User: The target is a DUF4180 domain-containing protein from Hyphomicrobiales.

Target sequence: MPDLVFDPDGPIIARDGDVNDFISAGWDAGADRLVIPVSRLAPEFFKLSTGLAGAVLQKCTNYNFRVAIVGDIAVHTDKSGPLRDFVYESNKRGDVRFVASMGEL

Starting nanobody, numbered sequentially along the chain: QVQLVESGGGLVQAGGSLRLSCAASGSISSIVMMGWYRQAPGKQRELVAAIFLSGKTDYADSVKGRFTISRDNAKNTVYLQMNSLKPGDTAVYYCNLLGLSGGKKYQYWGQGTQVTVSS

Computed backbone of the complex, before any changes:
Amino acid sequence: MPDLVFDPDGPIIARDGDVNDFISAGWDAGADRLVIPVSRLAPEFFKLSTGLAGAVLQKCTNYNFRVAIVGDIAVHTDKSGPLRDFVYESNKRGDVRFVASMGEL
Amino acid sequence: QVQLVESGGGLVQAGGSLRLSCAASGSISSIVMMGWYRQAPGKQRELVAAIFLSGKTDYADSVKGRFTISRDNAKNTVYLQMNSLKPGDTAVYYCNLLGLSGGKKYQYWGQGTQVTVSS
Repeated sequence: MPDLVFDPDGPIIARDGDVNDFISAGWDAGADRLVIPVSRLAPEFFKLSTGLAGAVLQKCTNYNFRVAIVGDIAVHTDKSGPLRDFVYESNKRGDVRFVASMGEL
Repeated sequence: QVQLVESGGGLVQAGGSLRLSCAASGSISSIVMMGWYRQAPGKQRELVAAIFLSGKTDYADSVKGRFTISRDNAKNTVYLQMNSLKPGDTAVYYCNLLGLSGGKKYQYWGQGTQVTVSS
């Protein structure tokens, strides 16, 4: 079950269009899951009211990928009950996983 | 193997319209998405429009409301109707196909067709 793990350094996903390069790379690699470090995501991703998380994650799903977001997001979930709930439900479904480190995958 | 053949590019005045076609031929187990990318001189290639097996579509913000992607499943052909063209739409347009064969992901590209929009 091949993962494509993205480098922590590189362009930031700040709009849903920014994820297109990740998707293209995933198809070239034949990956089933895109592993995206938190450092590649704009802070707006973690503010549910922006709609960015929904847009980005739905696009990845439309392109037939599972997603793992890797990194410490406590700074965001400590400040937002709705985000904490979103992360919990997402992890429960498993198609999109939020994990603190690569070892949890 | 899959081959993609684009047609319909050319020179058009700003405000005009063009319709691109891309026909897929060959053997492929299933098509996940067909779509169009474009690359202008000195710029990186960018997604323009995509249509998925489900019928869902995806458009770049810069073309929403002006471009329409559609698909003829019987012909394995995708079309891009480009209305209200602007000089900034000048680029080589590439047909793109994402497919599965034996459960593996495959990506195919056309040779590209030039679209030039004069002011």

Expert: Every structure and binding outcome here is a computational prediction, and none comes from an assay.

User: The first trial puts M33Y in the binder's CDR1 and L98I in its CDR3. How does it do?

Expert: It scores far below the start, which remains the working design. Originally, M33 rests against target Y63, and L98 against target W27 and Y63. Tyrosine is bulkier than methionine and isoleucine branches nearer the backbone than leucine, so either might fit those rings poorly. The variant has no reliable pose to check this against.

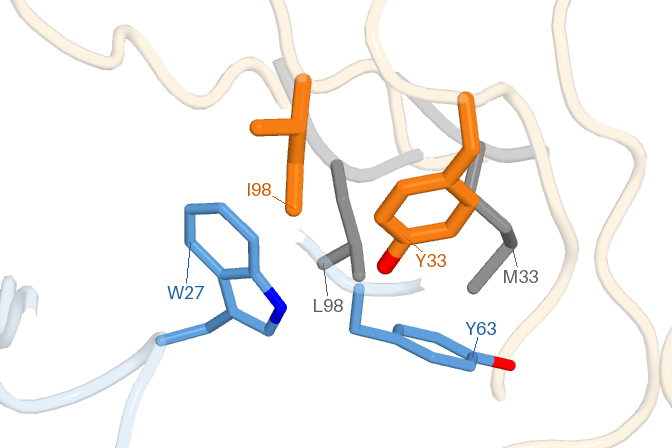
M33Y and L98I beside target W27 and Y63, with old side chains in gray, new ones in orange and target residues in blue. Dashes in these pictures mark polar contacts in a single prediction; the text counts only contacts that most of the models share.

User: What about L98W alone?

Expert: That also scores far below the working design. Leucine's contacts with target W27 and Y63 give way to an uncertain placement of the binder. A large, rigid indole may be hard to accommodate beside those two aromatic side chains.

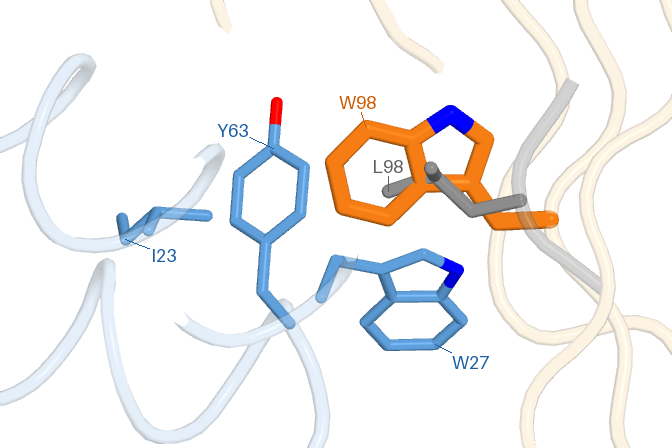
L98W with target I23, W27 and Y63.

User: And L98V with K105N, both in CDR3?

Expert: The pair scores far below the working design. Binder K105 lies against target W27, N64 and F65, hydrogen bonds to the backbone of A31 and N64, and forms a salt bridge with D32. Asparagine lacks its reach and charge, while valine shortens the side chain facing target W27 and Y63. No dependable pose emerges, and either mutation could be responsible.

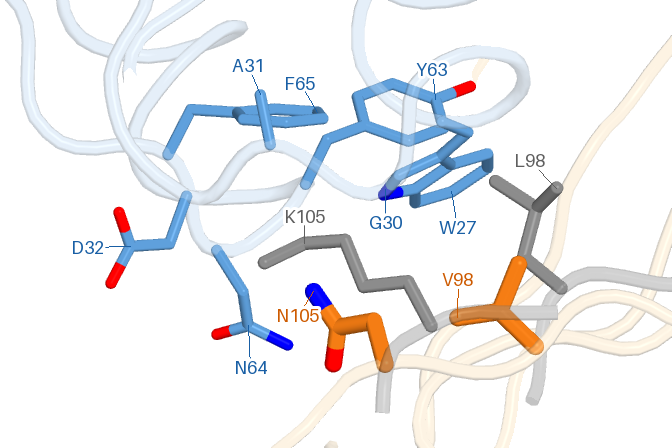
L98V and K105N among target residues including W27, D32, Y63 and N64.

User: How do K105Y and Y106M fare?

Expert: They score far below the working design, with no clear binding arrangement. Binder Y106 only grazes target W27, so methionine has little contact to disturb. Tyrosine at 105 removes the charged amine that meets target D32 and the nearby backbone, making it the likelier cause, though the pair cannot establish that.

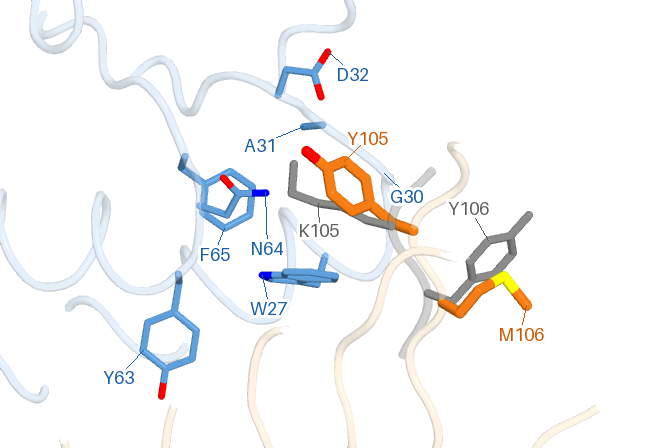
K105Y and Y106M laid onto the earlier design's pose, near target W27, D32, N64 and F65.

User: What happens with L98K and Y106Q?

Expert: This variant scores far above the start and becomes the working design. K98 keeps leucine's contacts with target W27 and Y63, and Q106 brushes W27 as lightly as tyrosine does. Elsewhere, binder V32 gains contact with target Y63, while framework L47 loses target N20.

Lysine can lay its hydrocarbon stem against aromatic rings and offer them a positive charge, so a cation–π interaction is plausible. That is an inference, and this trial does not separate the two mutations.

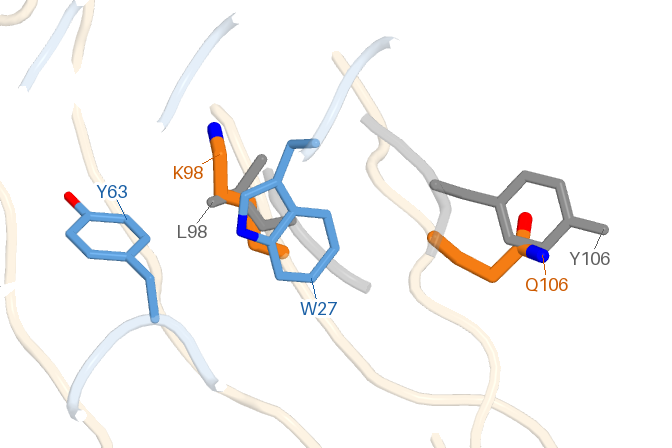
L98K and Y106Q beside target W27 and Y63.

User: From there, what do D58K in CDR2 and Q107R in CDR3 do?

Expert: Together they score far below the working design. Binder D58 forms a salt bridge with target K59, and Q107 leans on target W27 while hydrogen bonding to D28. D58K would bring like charges together. Arginine could in principle pair with target D28, but the variant is too uncertainly placed to tell.

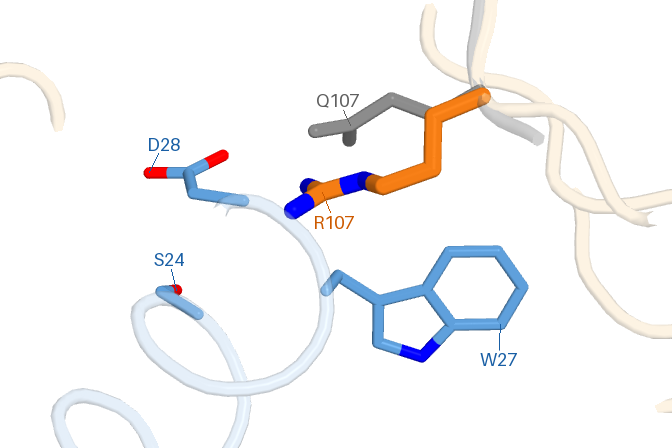
Q107R laid onto the earlier design's pose, with target S24, W27 and D28.

User: Next is K98M with K105N.

Expert: It scores far below the working design and yields no trustworthy pose. Methionine offers target W27 and Y63 a flexible chain without lysine's charge. Asparagine at 105 is probably too short to keep the hydrogen bonds to the backbone of target A31 and N64. Either loss could matter.

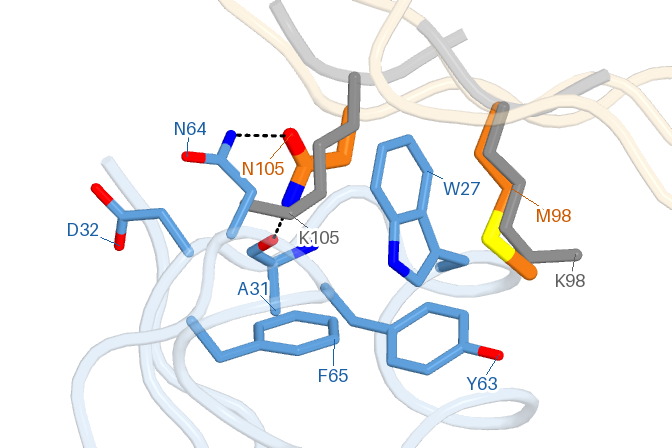
K98M and K105N near target W27, A31, Y63 and N64.

User: What does K56V do in CDR2?

Expert: It scores above the working design and is carried forward. Binder K56 sits at the edge of the interface, skimming target Q58 and N62, and valine keeps only a faint touch on N62. The mutation removes a charge and shortens a flexible side chain, but the contacts do not explain the gain.

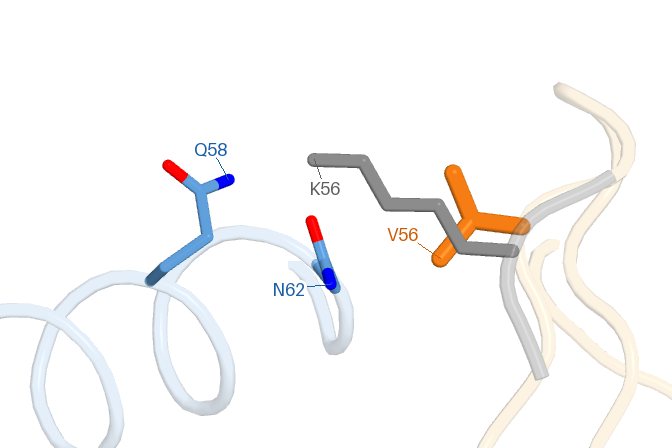
K56V beside target Q58 and N62.

User: How about D58P and K105D?

Expert: That combination scores far below the working design. Binder D58 and K105 pair with target K59 and D32, respectively. Proline removes the first charge and constrains the backbone, while aspartate reverses the second, facing acid with acid. Both salt bridges are presumably lost, although no reliable pose shows the result.

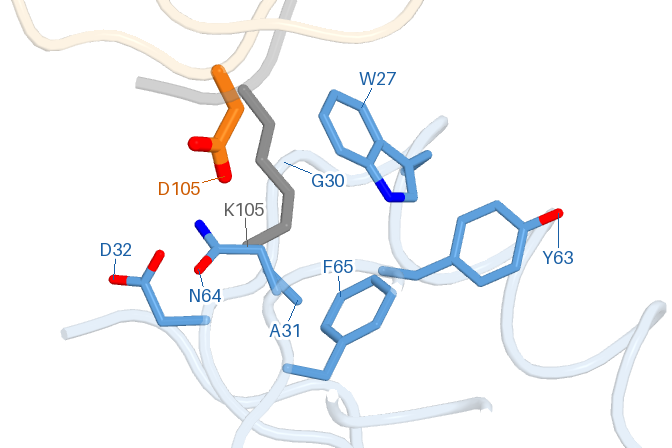
K105D laid onto the earlier design's pose, near target W27, A31, D32 and N64.

User: And the CDR2 mutations F52Y and D58N?

Expert: They score far below the working design. Y52 sits against target N62 and Y63 just as phenylalanine does. N58 trades the salt bridge for hydrogen bonds to target N20, K59 and Y63, plus packing against K59, and binder L47 regains target N20.

A busier interface therefore need not be favored. Neutral hydrogen bonds may replace the charge pair poorly, or the added hydroxyl at 52 may be unwelcome.

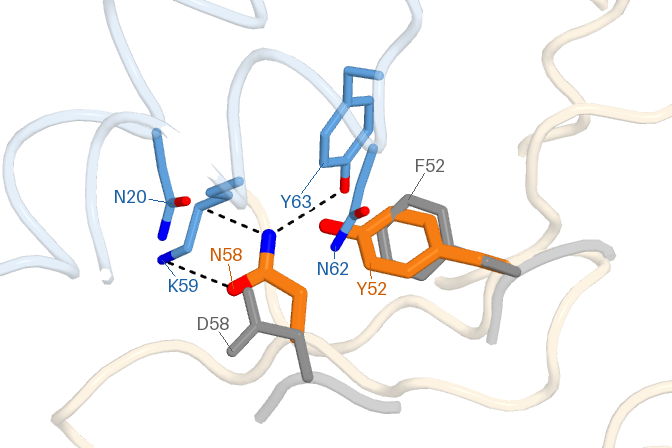
F52Y and D58N with target N20, K59, N62 and Y63.

User: What comes of D58Y with K105M?

Expert: The variant scores far below the working design and cannot be placed with confidence. Tyrosine has no negative charge for target K59. Methionine might mimic lysine's stem against target W27 and F65, but it has no amine for the backbone hydrogen bonds or the salt bridge with target D32.

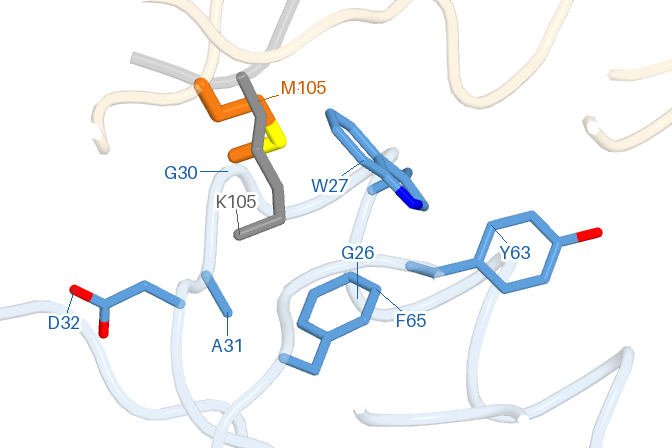
K105M among target residues including W27, A31, D32 and F65.

User: Suppose F52L is paired with G99D in CDR3?

Expert: The result scores far below the working design. L52 still meets target N62 and Y63, and D99, like glycine, hardly reaches target W27, so the contacts leave the drop unexplained. Losing the aromatic ring and putting an acid next to binder K98 are both possible costs.

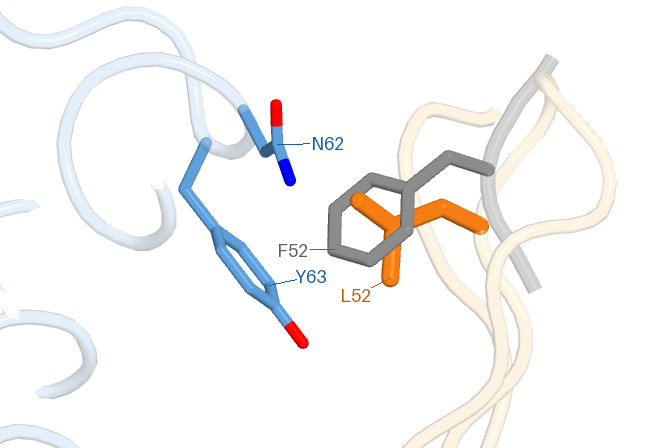
F52L beside target N62 and Y63.

User: What about F52W and K105W?

Expert: The two tryptophans score far below the working design, without a settled pose. At 52, a larger ring may crowd target N62 and Y63, where phenylalanine fits. At 105, an indole replaces the slender, charged side chain that runs along target W27 and reaches D32. Their effects cannot be separated.

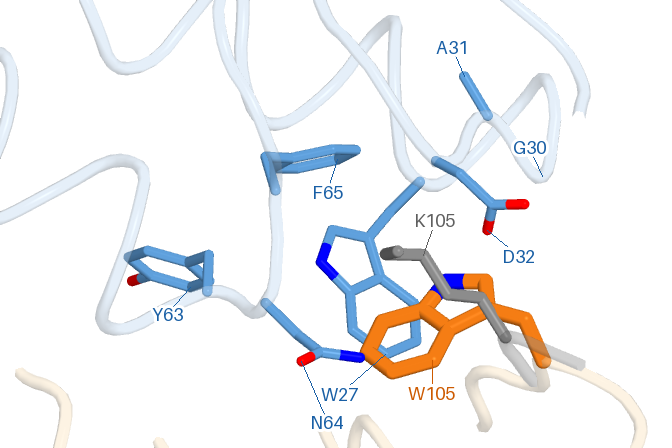
K105W laid onto the earlier design's pose, near target W27, D32, N64 and F65.

User: K98L restores the original leucine. How does that compare?

Expert: It scores far below the working design, so lysine stays. Leucine still contacts target W27 and Y63. Binder V32 loses target Y63, while binder L47 and L100 pick up target N20 and W27, respectively.

Because Q106 remains, this trial isolates position 98 and shows that lysine itself matters to the prediction. Its charge beside the rings may be the advantage, or it may seat CDR1 better against target Y63.

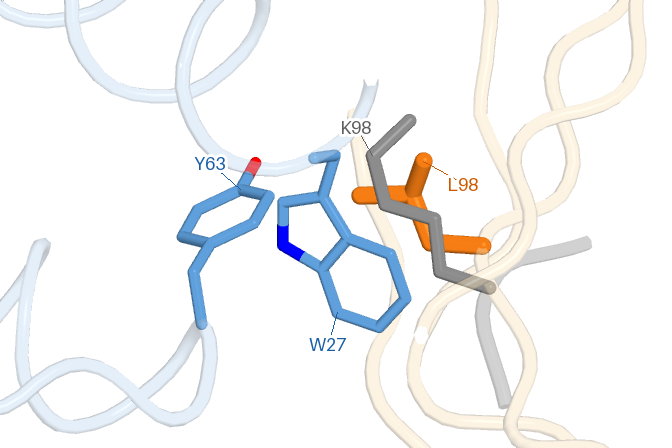
K98L with target W27 and Y63.

User: How do D58G and G99P turn out?

Expert: They score far below the working design. The binder shifts on the target, and neither new residue holds a stable contact, so the salt bridge to target K59 and the light touch on W27 both disappear. Glycine loosens a backbone and proline restricts it, so altered loop shapes may contribute.

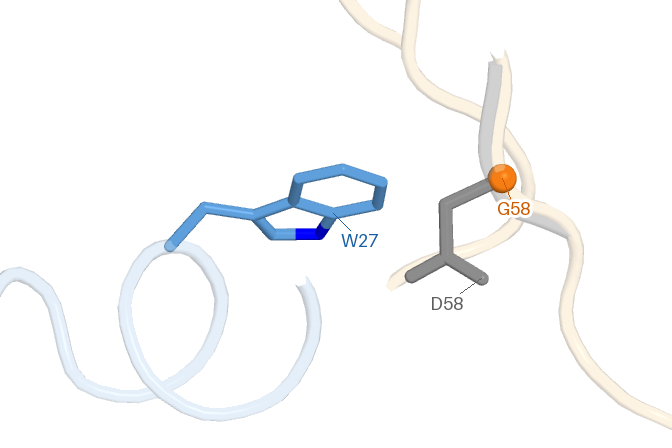
D58G with the old binder laid onto the new pose, and target W27 drawn.

User: And G99V with L100I, in CDR3?

Expert: This pair scores above the working design, and both mutations are kept. Before and after, position 99 only skims target W27, and position 100 skims target W27 and N64. The contacts offer no explanation. Side chains that branch near the backbone might steady the loop carrying binder K98 and K105, but neither mutation can be credited alone.

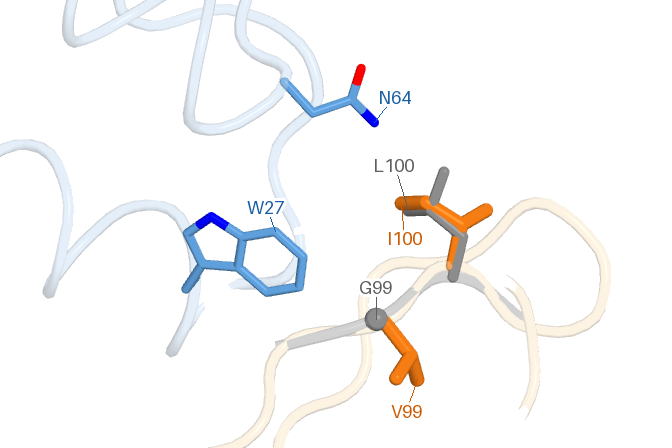
G99V and L100I near target W27 and N64.

User: What is the effect of V32K in CDR1 together with F52L?

Expert: The variant scores below the working design. V32 nestles against target W27 and Y63, whereas K32 merely brushes target N64. L52 retains target N62 and Y63. Binder D58 gains a hydrogen bond to target Y63, and binder I100 settles against W27, but these apparently do not make up for losing valine's packing, phenylalanine's ring, or both.

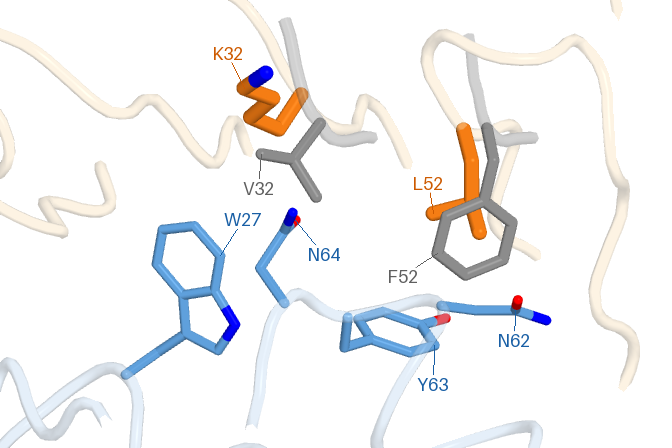
V32K and F52L with target W27, N62, Y63 and N64.

User: What about F52S with K98L?

Expert: That scores far below the working design. The small serine holds no lasting contact where phenylalanine covers target N62 and Y63. L98 still meets target W27 and Y63, and binder D58 adds a hydrogen bond to Y63, but binder Q107 loses its packing against W27. Since K98L is costly alone, serine's share is unknown.

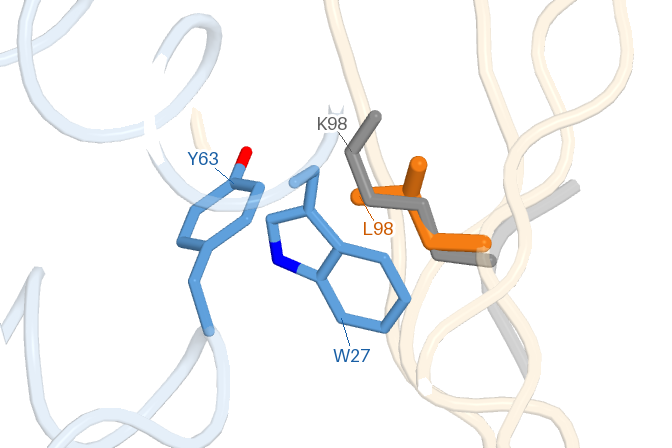
K98L beside target W27 and Y63.

User: And F52N with K105D?

Expert: These score far below the working design. N52 exchanges packing against target N62 and Y63 for a hydrogen bond to the N62 backbone. D105 only grazes target A31, giving up lysine's contacts with target W27, N64 and F65 and its backbone hydrogen bonds. A short acid seems ill suited to a site lined with carbonyls and close to target D32, though both mutations may contribute.

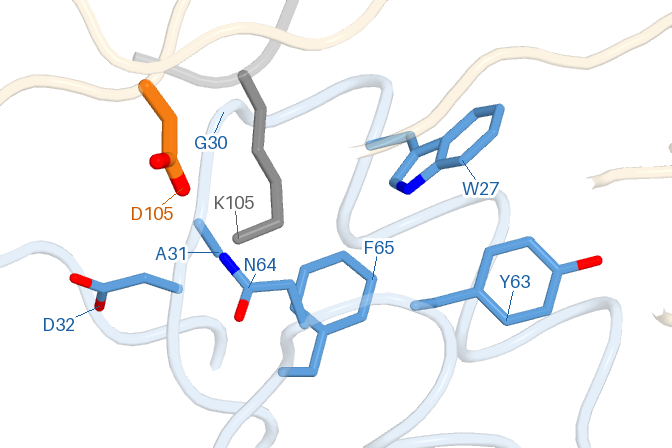
K105D among target residues including W27, A31, D32 and N64.

User: Which design is best overall?

Expert: The working design carrying K56V, L98K, G99V, L100I and Y106Q is best. It scores far above the start, and its interface is predicted with confidence.

Its sequence: QVQLVESGGGLVQAGGSLRLSCAASGSISSIVMMGWYRQAPGKQRELVAAIFLSGVTDYADSVKGRFTISRDNAKNTVYLQMNSLKPGDTAVYYCNLKVISGGKKQQYWGQGTQVTVSS

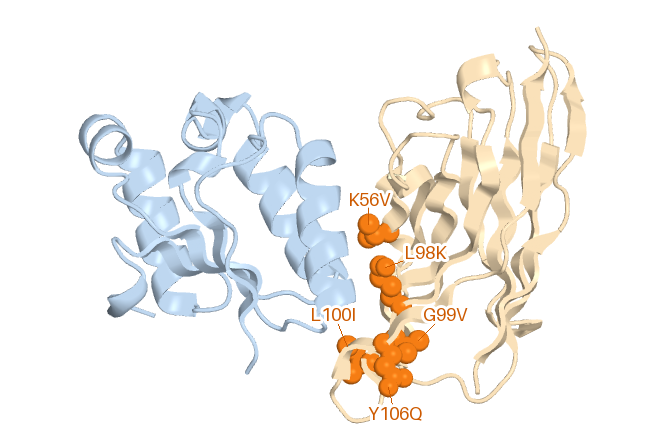
The whole final complex, with the target in pale blue, the binder in pale orange and side chains that differ from the start as orange spheres.

User: What does this target want from a binder?

Expert: The predictions favor close packing around target W27 and Y63, supported by well-placed charges. Binder V32 and K98 meet both rings, M33 meets Y63, and F52 covers target N62 and Y63. Binder Q107 lies against W27 and hydrogen bonds to target D28. The clearest preference is for lysine over leucine at 98, even though both touch the same residues.

At binder 105, the predictions favor a long, positive side chain that follows target W27, N64 and F65 and donates hydrogen bonds to the backbone. Its salt bridge with target D32 appears in some models but not the final one. At binder 58 they favor aspartate opposite target K59, and at 52, phenylalanine. Every replacement at these three positions fares worse, though always alongside another mutation. At the margins, valine at 56 and the combination of V99 and I100 are favored without adding contacts.

For predicted binding, the clearest things to avoid are tryptophan or leucine at 98. Removing or reversing the charges at 58 and 105 also looks unfavorable, as does trading the hydrophobic packing at 32 and 52 for polar side chains, even when new hydrogen bonds appear.